Biochemist: The target is the transcriptional regulatory protein DesR from Betaproteobacteria.

Target sequence: MPLRVFLVEDNPAIRERLIESLTATGSIDVVGHAETERQAVEALSDGSWDAVLLDLQLKQGTGLGVLRAIAPSRPLGAKILVLTTYAIPQYRDRSLALGADAFFDKSQEYERAVDMLSELARSRSAPA

Starting minibinder: SITEADVRRLVQVAKRKLGLSDGQARRLLALARRNAADPVHAHVFIFSFIENPEHEQFREVLQ

Predicted complex (target, then binder):
Amino acid sequence: MPLRVFLVEDNPAIRERLIESLTATGSIDVVGHAETERQAVEALSDGSWDAVLLDLQLKQGTGLGVLRAIAPSRPLGAKILVLTTYAIPQYRDRSLALGADAFFDKSQEYERAVDMLSELARSRSAPA
Amino acid sequence: SITEADVRRLVQVAKRKLGLSDGQARRLLALARRNAADPVHAHVFIFSFIENPEHEQFREVLQ
Repeated sequence: MPLRVFLVEDNPAIRERLIESLTATGSIDVVGHAETERQAVEALSDGSWDAVLLDLQLKQGTGLGVLRAIAPSRPLGAKILVLTTYAIPQYRDRSLALGADAFFDKSQEYERAVDMLSELARSRSAPA
Repeated sequence: SITEADVRRLVQVAKRKLGLSDGQARRLLALARRNAADPVHAHVFIFSFIENPEHEQFREVLQ
């Protein structure tokens, strides 16, 4: 069964590229997206996700606001990966302190974020 | 770590890059503080303005 990934990304071109990259192998299903903090918190509250790929700059609010809202009550084993344009060390430190599992620079580490989610999808599918 | 002084410095960067008035810069700082739990959060918020000043959440800044 595919890994359910939710995208919090307000740029449509980047979102389309992410969907193409993530779903290329068939092991990941992109189950939804949000462009704002409010949308993301609302959509992620039902627990129907295995991982979220989260941008910090959003149309409304911030990805740090999303992280604060969802990390304490995330589904068991769910992963939160930050992928953001202004990837300065202080944002990384705060994101990790708030419960992010990884932090990636969108311009330099896009493929590493995709690879991590693909690895998670493979490891989750491994026989017990 | 990011301090309050760093937040104020980023507001000045935004002011220069986008040609904001003093009043607009003050409104940006106030909006960021209202929408953020801490200075790091405020700093992220201000970069969102720099990247996309036309977004609805920033309307009061540009009035």

Structural biologist: All structures and outcomes here are inferred from computer predictions, not measured.

Biochemist: What does Phe47His do, in the binder's third helix?

Structural biologist: Predicted affinity rises. Phenylalanine rests against target Tyr86 and Tyr91. Histidine keeps a ring beside Tyr86, reaches target Gln57 and hydrogen-bonds to Tyr91, so a polar ring seems to suit this spot. This mutant becomes the parent, the basis for further changes.

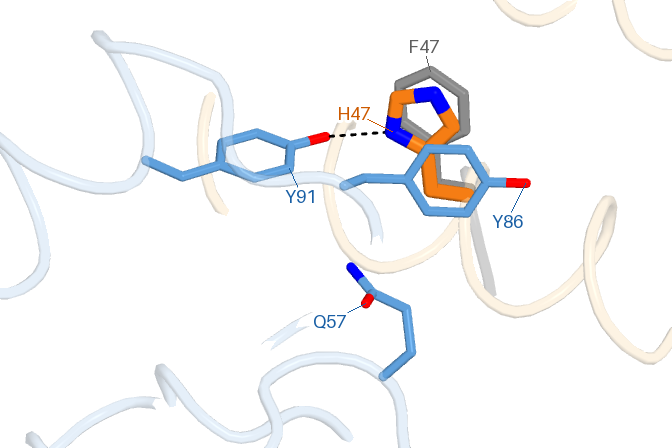
Phe47His near target Gln57, Tyr86 and Tyr91, with the old side chain gray, the new one orange and target residues blue. Throughout, dashed lines are the polar contacts of just the one model drawn; the text counts only contacts that most of the models share.

Biochemist: And His41Glu, in the same helix?

Structural biologist: It is predicted to strengthen binding, and we keep it. Histidine touches target Leu64 and hydrogen-bonds to Arg68. Glutamate stays against Leu64, forms a salt bridge with Arg68 and hydrogen-bonds to Thr62, apparently outweighing repulsion from the target's nearby Glu37.

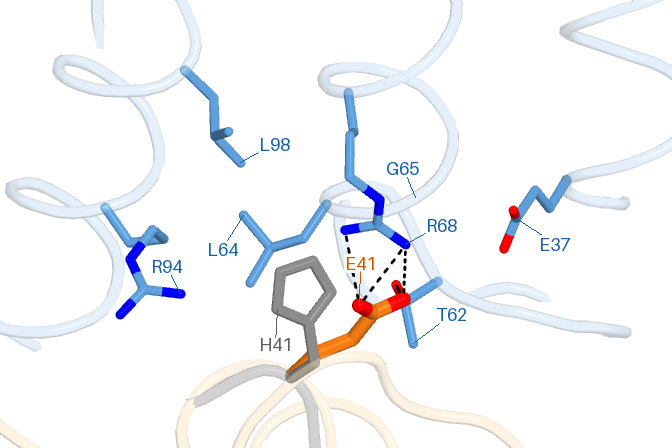
His41Glu with target Glu37, Thr62, Leu64 and Arg68.

Biochemist: What about Glu51Asp, further along?

Structural biologist: Predicted binding is essentially unchanged, so the parent stands. Both acids lie against target Tyr86. Aspartate adds hydrogen bonds to it and to target Gln57, without evident benefit.

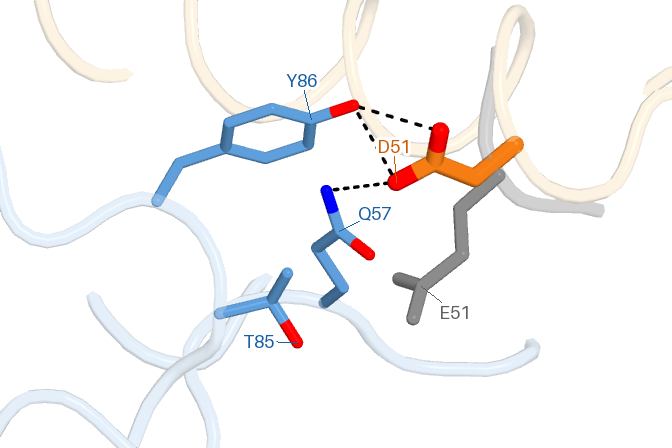
Glu51Asp with target Gln57, Thr85 and Tyr86.

Biochemist: Suppose we combine Ser1Met at the N-terminus with His55Arg in the loop after the third helix?

Structural biologist: That mutant ranks better and is the new parent. Either residue at position 1 only grazes target Gln90. His55 touches target Lys59, whereas arginine lies along Gln57, Leu58 and Lys59 and forms a salt bridge with Asp10. Arginine is the likelier contributor, though neither change is tested alone.

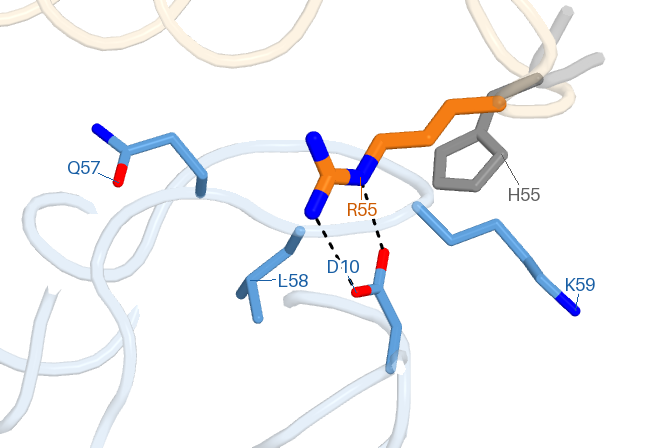
His55Arg with target Asp10, Gln57, Leu58 and Lys59.

Biochemist: What if Glu41His and His47Phe restore those starting residues?

Structural biologist: Predicted affinity falls sharply. The salt bridge to target Arg68 and residue 47's hydrogen bond to Tyr91 both disappear. That agrees with the earlier single changes, so Glu41 and His47 stay.

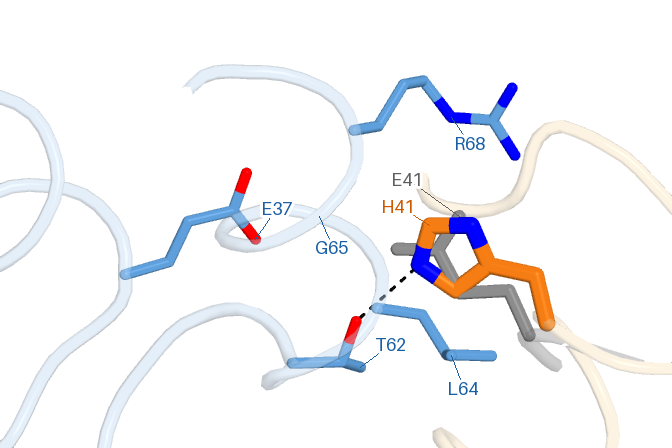
Glu41His with target Glu37, Thr62, Leu64 and Arg68.

Biochemist: How about Asp38Arg, just before the third helix, together with Arg55Lys?

Structural biologist: The pair is predicted to be very damaging. Asp38's salt bridge with target Arg94 gives way to neighboring positive charges. Lys55 still pairs with target Asp10 but no longer lies along Gln57 to Lys59. Either could hurt, and both are dropped.

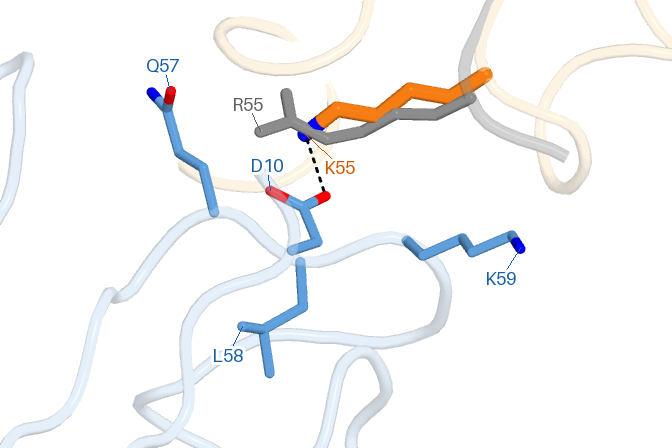
Arg55Lys with target Asp10, Gln57, Leu58 and Lys59.

Biochemist: And Ser48His, within the third helix?

Structural biologist: Predicted binding is greatly reduced. Serine sits against target Gln57. Histidine adds a hydrogen bond to the target's Leu58 backbone, but binder Glu41 loses contact with Thr62. Perhaps the larger ring displaces the helix. Serine stays.

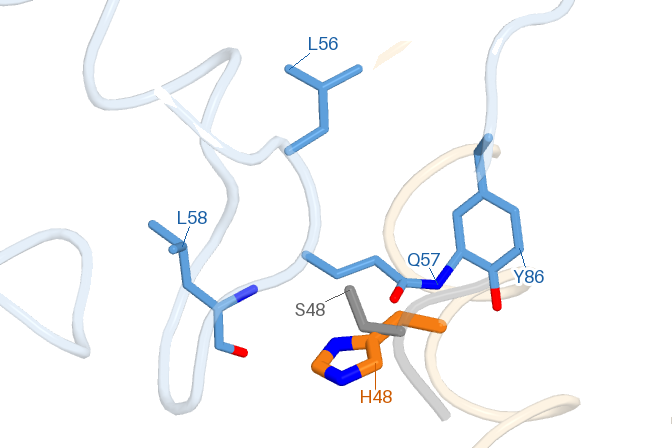
Ser48His with target Leu56, Gln57, Leu58 and Tyr86.

Biochemist: What does Gln57Thr do in the binder's C-terminal loop?

Structural biologist: It is predicted to be tolerated, with no gain to carry forward. Glutamine hydrogen-bonds to the target backbone at Leu58, Lys59 and Gly61, while threonine only touches Gln60. Those bonds appear dispensable, perhaps because water can replace them.

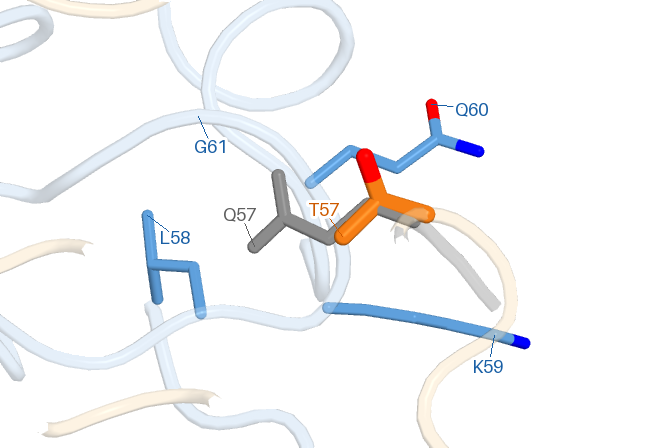
Gln57Thr with target Leu58, Lys59, Gln60 and Gly61.

Biochemist: And an aromatic ring in the third helix, with Glu41Phe?

Structural biologist: It ranks about level, so glutamate remains. The salt bridge and the hydrogen bond to target Thr62 go, but so does the repulsion from Glu37, and the ring nestles against Leu64, Arg68 and Leu98. Hydrophobic contact seems to compensate.

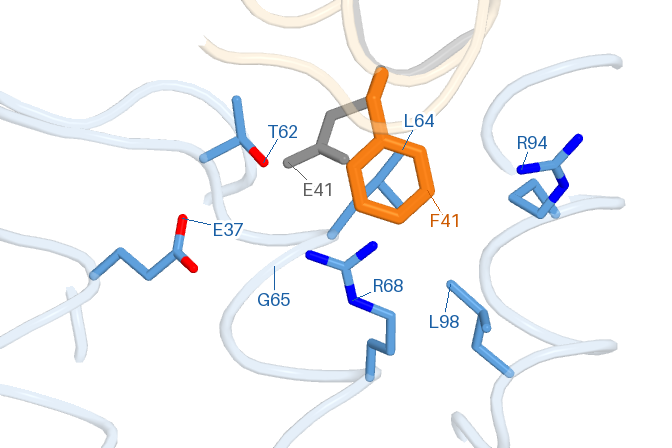
Glu41Phe with target Glu37, Thr62, Leu64, Arg68 and Leu98.

Biochemist: What about Asp38Asn in the preceding loop?

Structural biologist: It is predicted to weaken binding. Asparagine is similar in size but neutral, and the salt bridge with target Arg94 is replaced by no lasting contact. Binder Glu41 also leaves Thr62. The charge probably matters, so we keep aspartate.

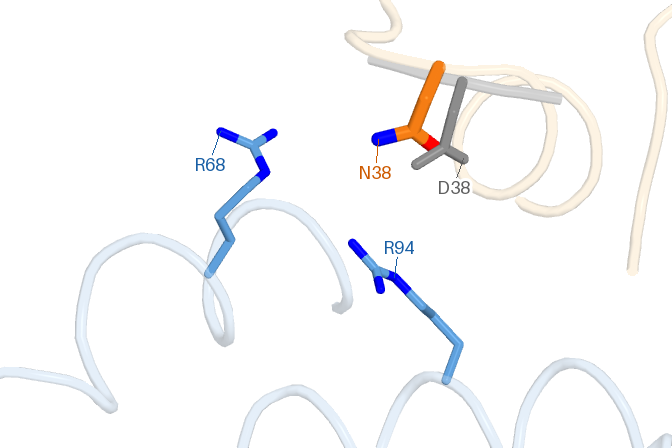
Asp38Asn with target Arg68 and Arg94.

Biochemist: And Glu56Asp, in the C-terminal loop?

Structural biologist: Predicted affinity holds steady, as does the parent. Both residues touch target Lys59, and aspartate adds a salt bridge to it. An ion pair between loops may be worth little if water competes for the charges.

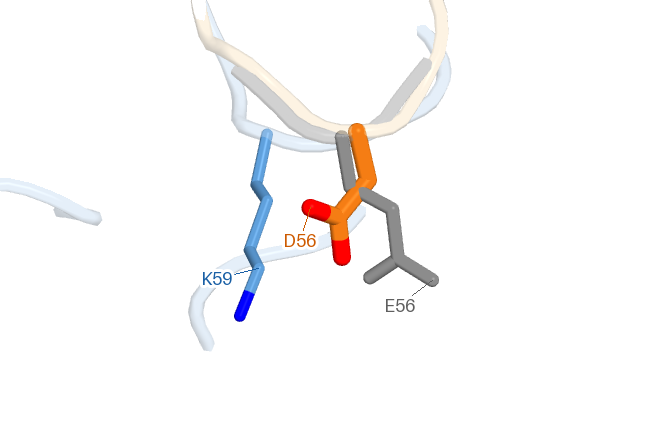
Glu56Asp with target Lys59.

Biochemist: What if Glu51Arg reverses that charge on the third helix?

Structural biologist: This mutant ranks far worse and is discarded. In the current parent, glutamate touches target Thr85 and Tyr86, hydrogen-bonds to Thr85 and sits near Asp55. Arginine keeps the contacts and removes that repulsion, so local chemistry doesn't explain the loss. Elsewhere, binder His47 and Arg55 fit less closely against target Tyr91 and Gln57, respectively.

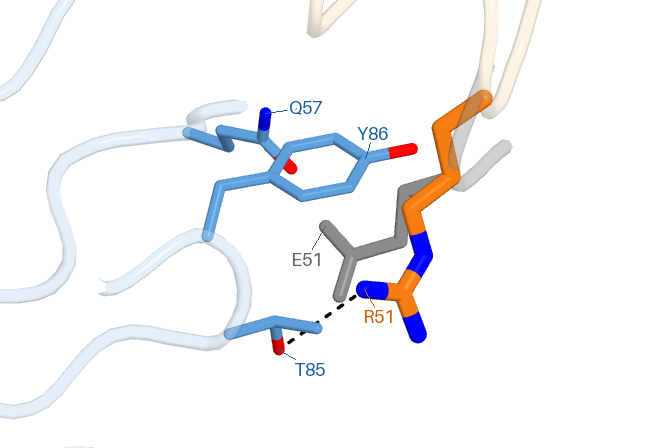
Glu51Arg with target Gln57, Thr85 and Tyr86.

Biochemist: How do Arg55Asn and Gln57Leu fare together in the C-terminal loop?

Structural biologist: Predicted affinity falls steeply, and neither is kept. Asn55 hydrogen-bonds to the target's Lys59 backbone but gives up the Asp10 salt bridge. Leu57 touches only Gln60. Since threonine at 57 sheds the same bonds harmlessly, I suspect the loss of arginine, though this pair cannot prove it.

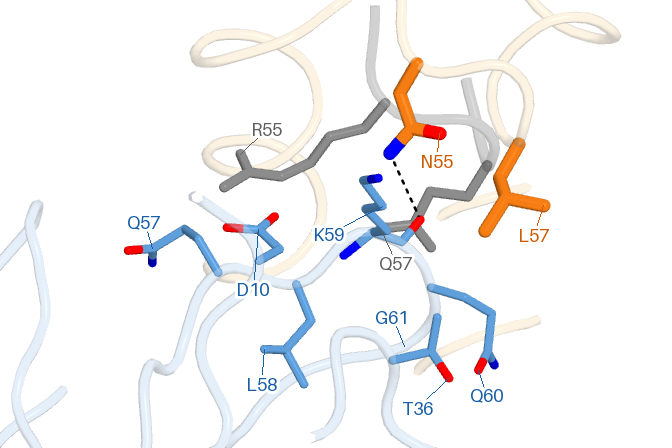
Arg55Asn and Gln57Leu with target Asp10, Leu58, Lys59, Gln60 and Gly61.

Biochemist: And Val44Leu with Glu51Asp, both in the third helix?

Structural biologist: Predicted binding is reduced, so the parent stands. Valine sits among target Leu56, Thr62, Leu64 and Tyr91. Leucine also reaches Tyr86, but binder His43 and His47 lose some contact with Tyr91, suggesting crowding. Asp51 hydrogen-bonds to Tyr86 instead of Thr85. That change is neutral in an earlier parent, which points tentatively to leucine.

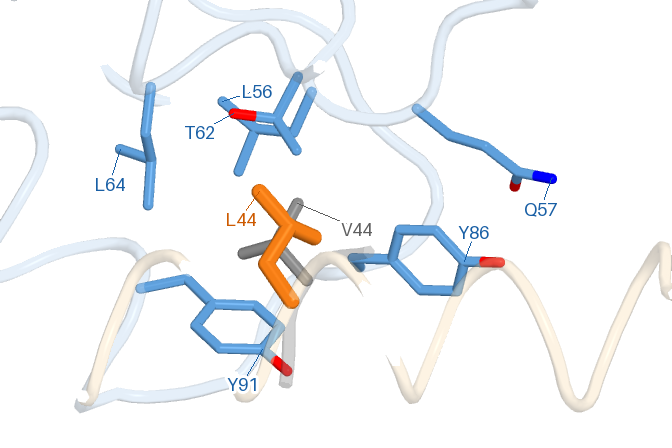
Val44Leu with target Leu56, Thr62, Leu64, Tyr86 and Tyr91.

Biochemist: What about Val40Ala, near the start of that helix?

Structural biologist: It ranks worse, and valine stays. Valine touches both target Tyr91 and Arg94, whereas alanine reaches only Arg94. The branched side chain probably helps cover the tyrosine ring.

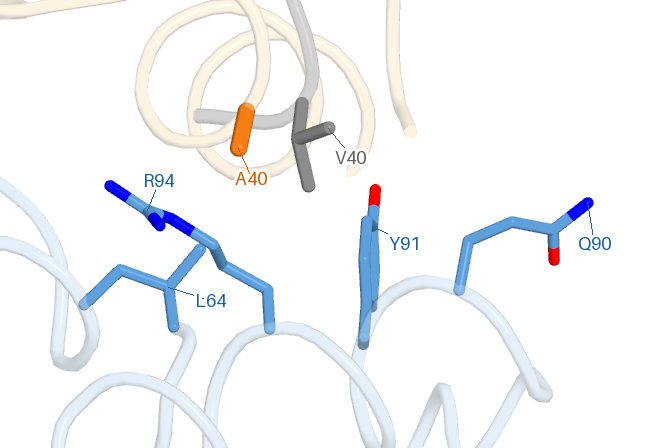
Val40Ala with target Leu64, Gln90, Tyr91 and Arg94.

Biochemist: And the helix neighbors Val44His and Phe45Gln together?

Structural biologist: They are predicted to weaken binding severely, and both are dropped. His44 keeps valine's neighbors and adds target Gln57, but puts a bulky polar ring beside Leu56 and Leu64. Gln45 still touches target Thr62, with less hydrophobic surface than phenylalanine. Either could be responsible.

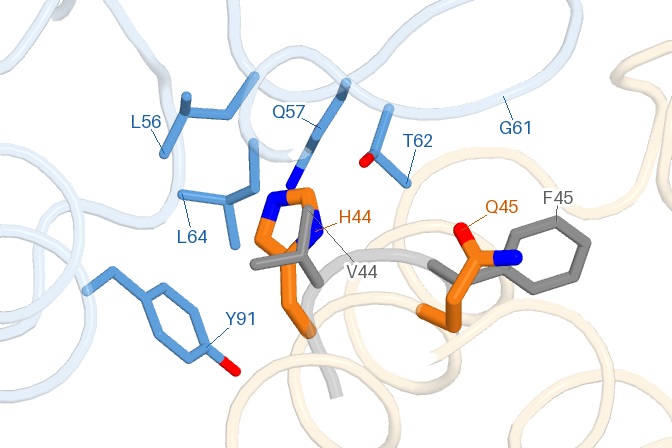
Val44His and Phe45Gln with target Leu56, Gln57, Thr62, Leu64 and Tyr91.

Biochemist: What does Phe45Tyr do in that helix?

Structural biologist: It is predicted to be advantageous, and we keep it. Tyrosine preserves the contact with target Thr62 and extends to Gly61. No new hydrogen bond appears, so fuller coverage of that loop may explain the gain.

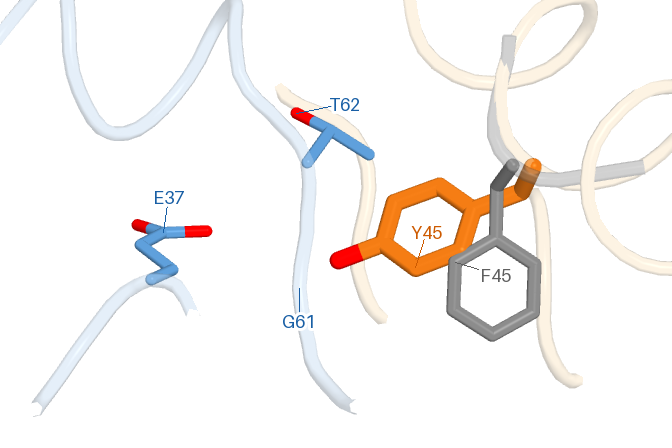
Phe45Tyr with target Glu37, Gly61 and Thr62.

Biochemist: Which design comes out best overall?

Structural biologist: That last mutant, carrying Ser1Met, His41Glu, Phe45Tyr, Phe47His and His55Arg. It ranks far better than the start, with a confidently predicted interface.

Final sequence: MITEADVRRLVQVAKRKLGLSDGQARRLLALARRNAADPVEAHVYIHSFIENPEREQFREVLQ

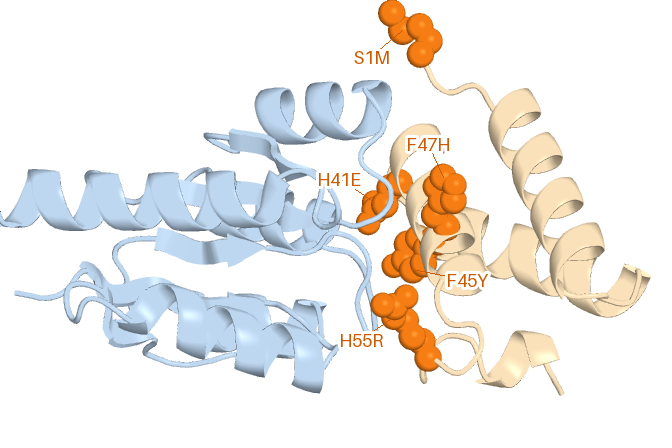
The final complex, with the target pale blue, the binder pale orange and side chains that differ from the start as orange spheres.

Biochemist: So what does this target want from a binder?

Structural biologist: The predictions favor a helix laid against target Thr62, Leu64, Tyr86 and Tyr91. On the binder, that means compact, branched valines at 40 and 44, tyrosine at 45, a hydrogen-bonding histidine at 47 and a small serine at 48. Around this core, they favor Asp38 facing target Arg94, glutamate or phenylalanine at 41 beside Arg68, an acid at 51 and probably Arg55 reaching Asp10. Binder positions 56 and 57 allow some variation.

They disfavor removing the charge at 38, shrinking 40, adding bulk at 48 and probably at 44, and placing arginine at 51. An extra hydrogen bond or salt bridge does not by itself improve predicted binding, especially when existing contacts loosen.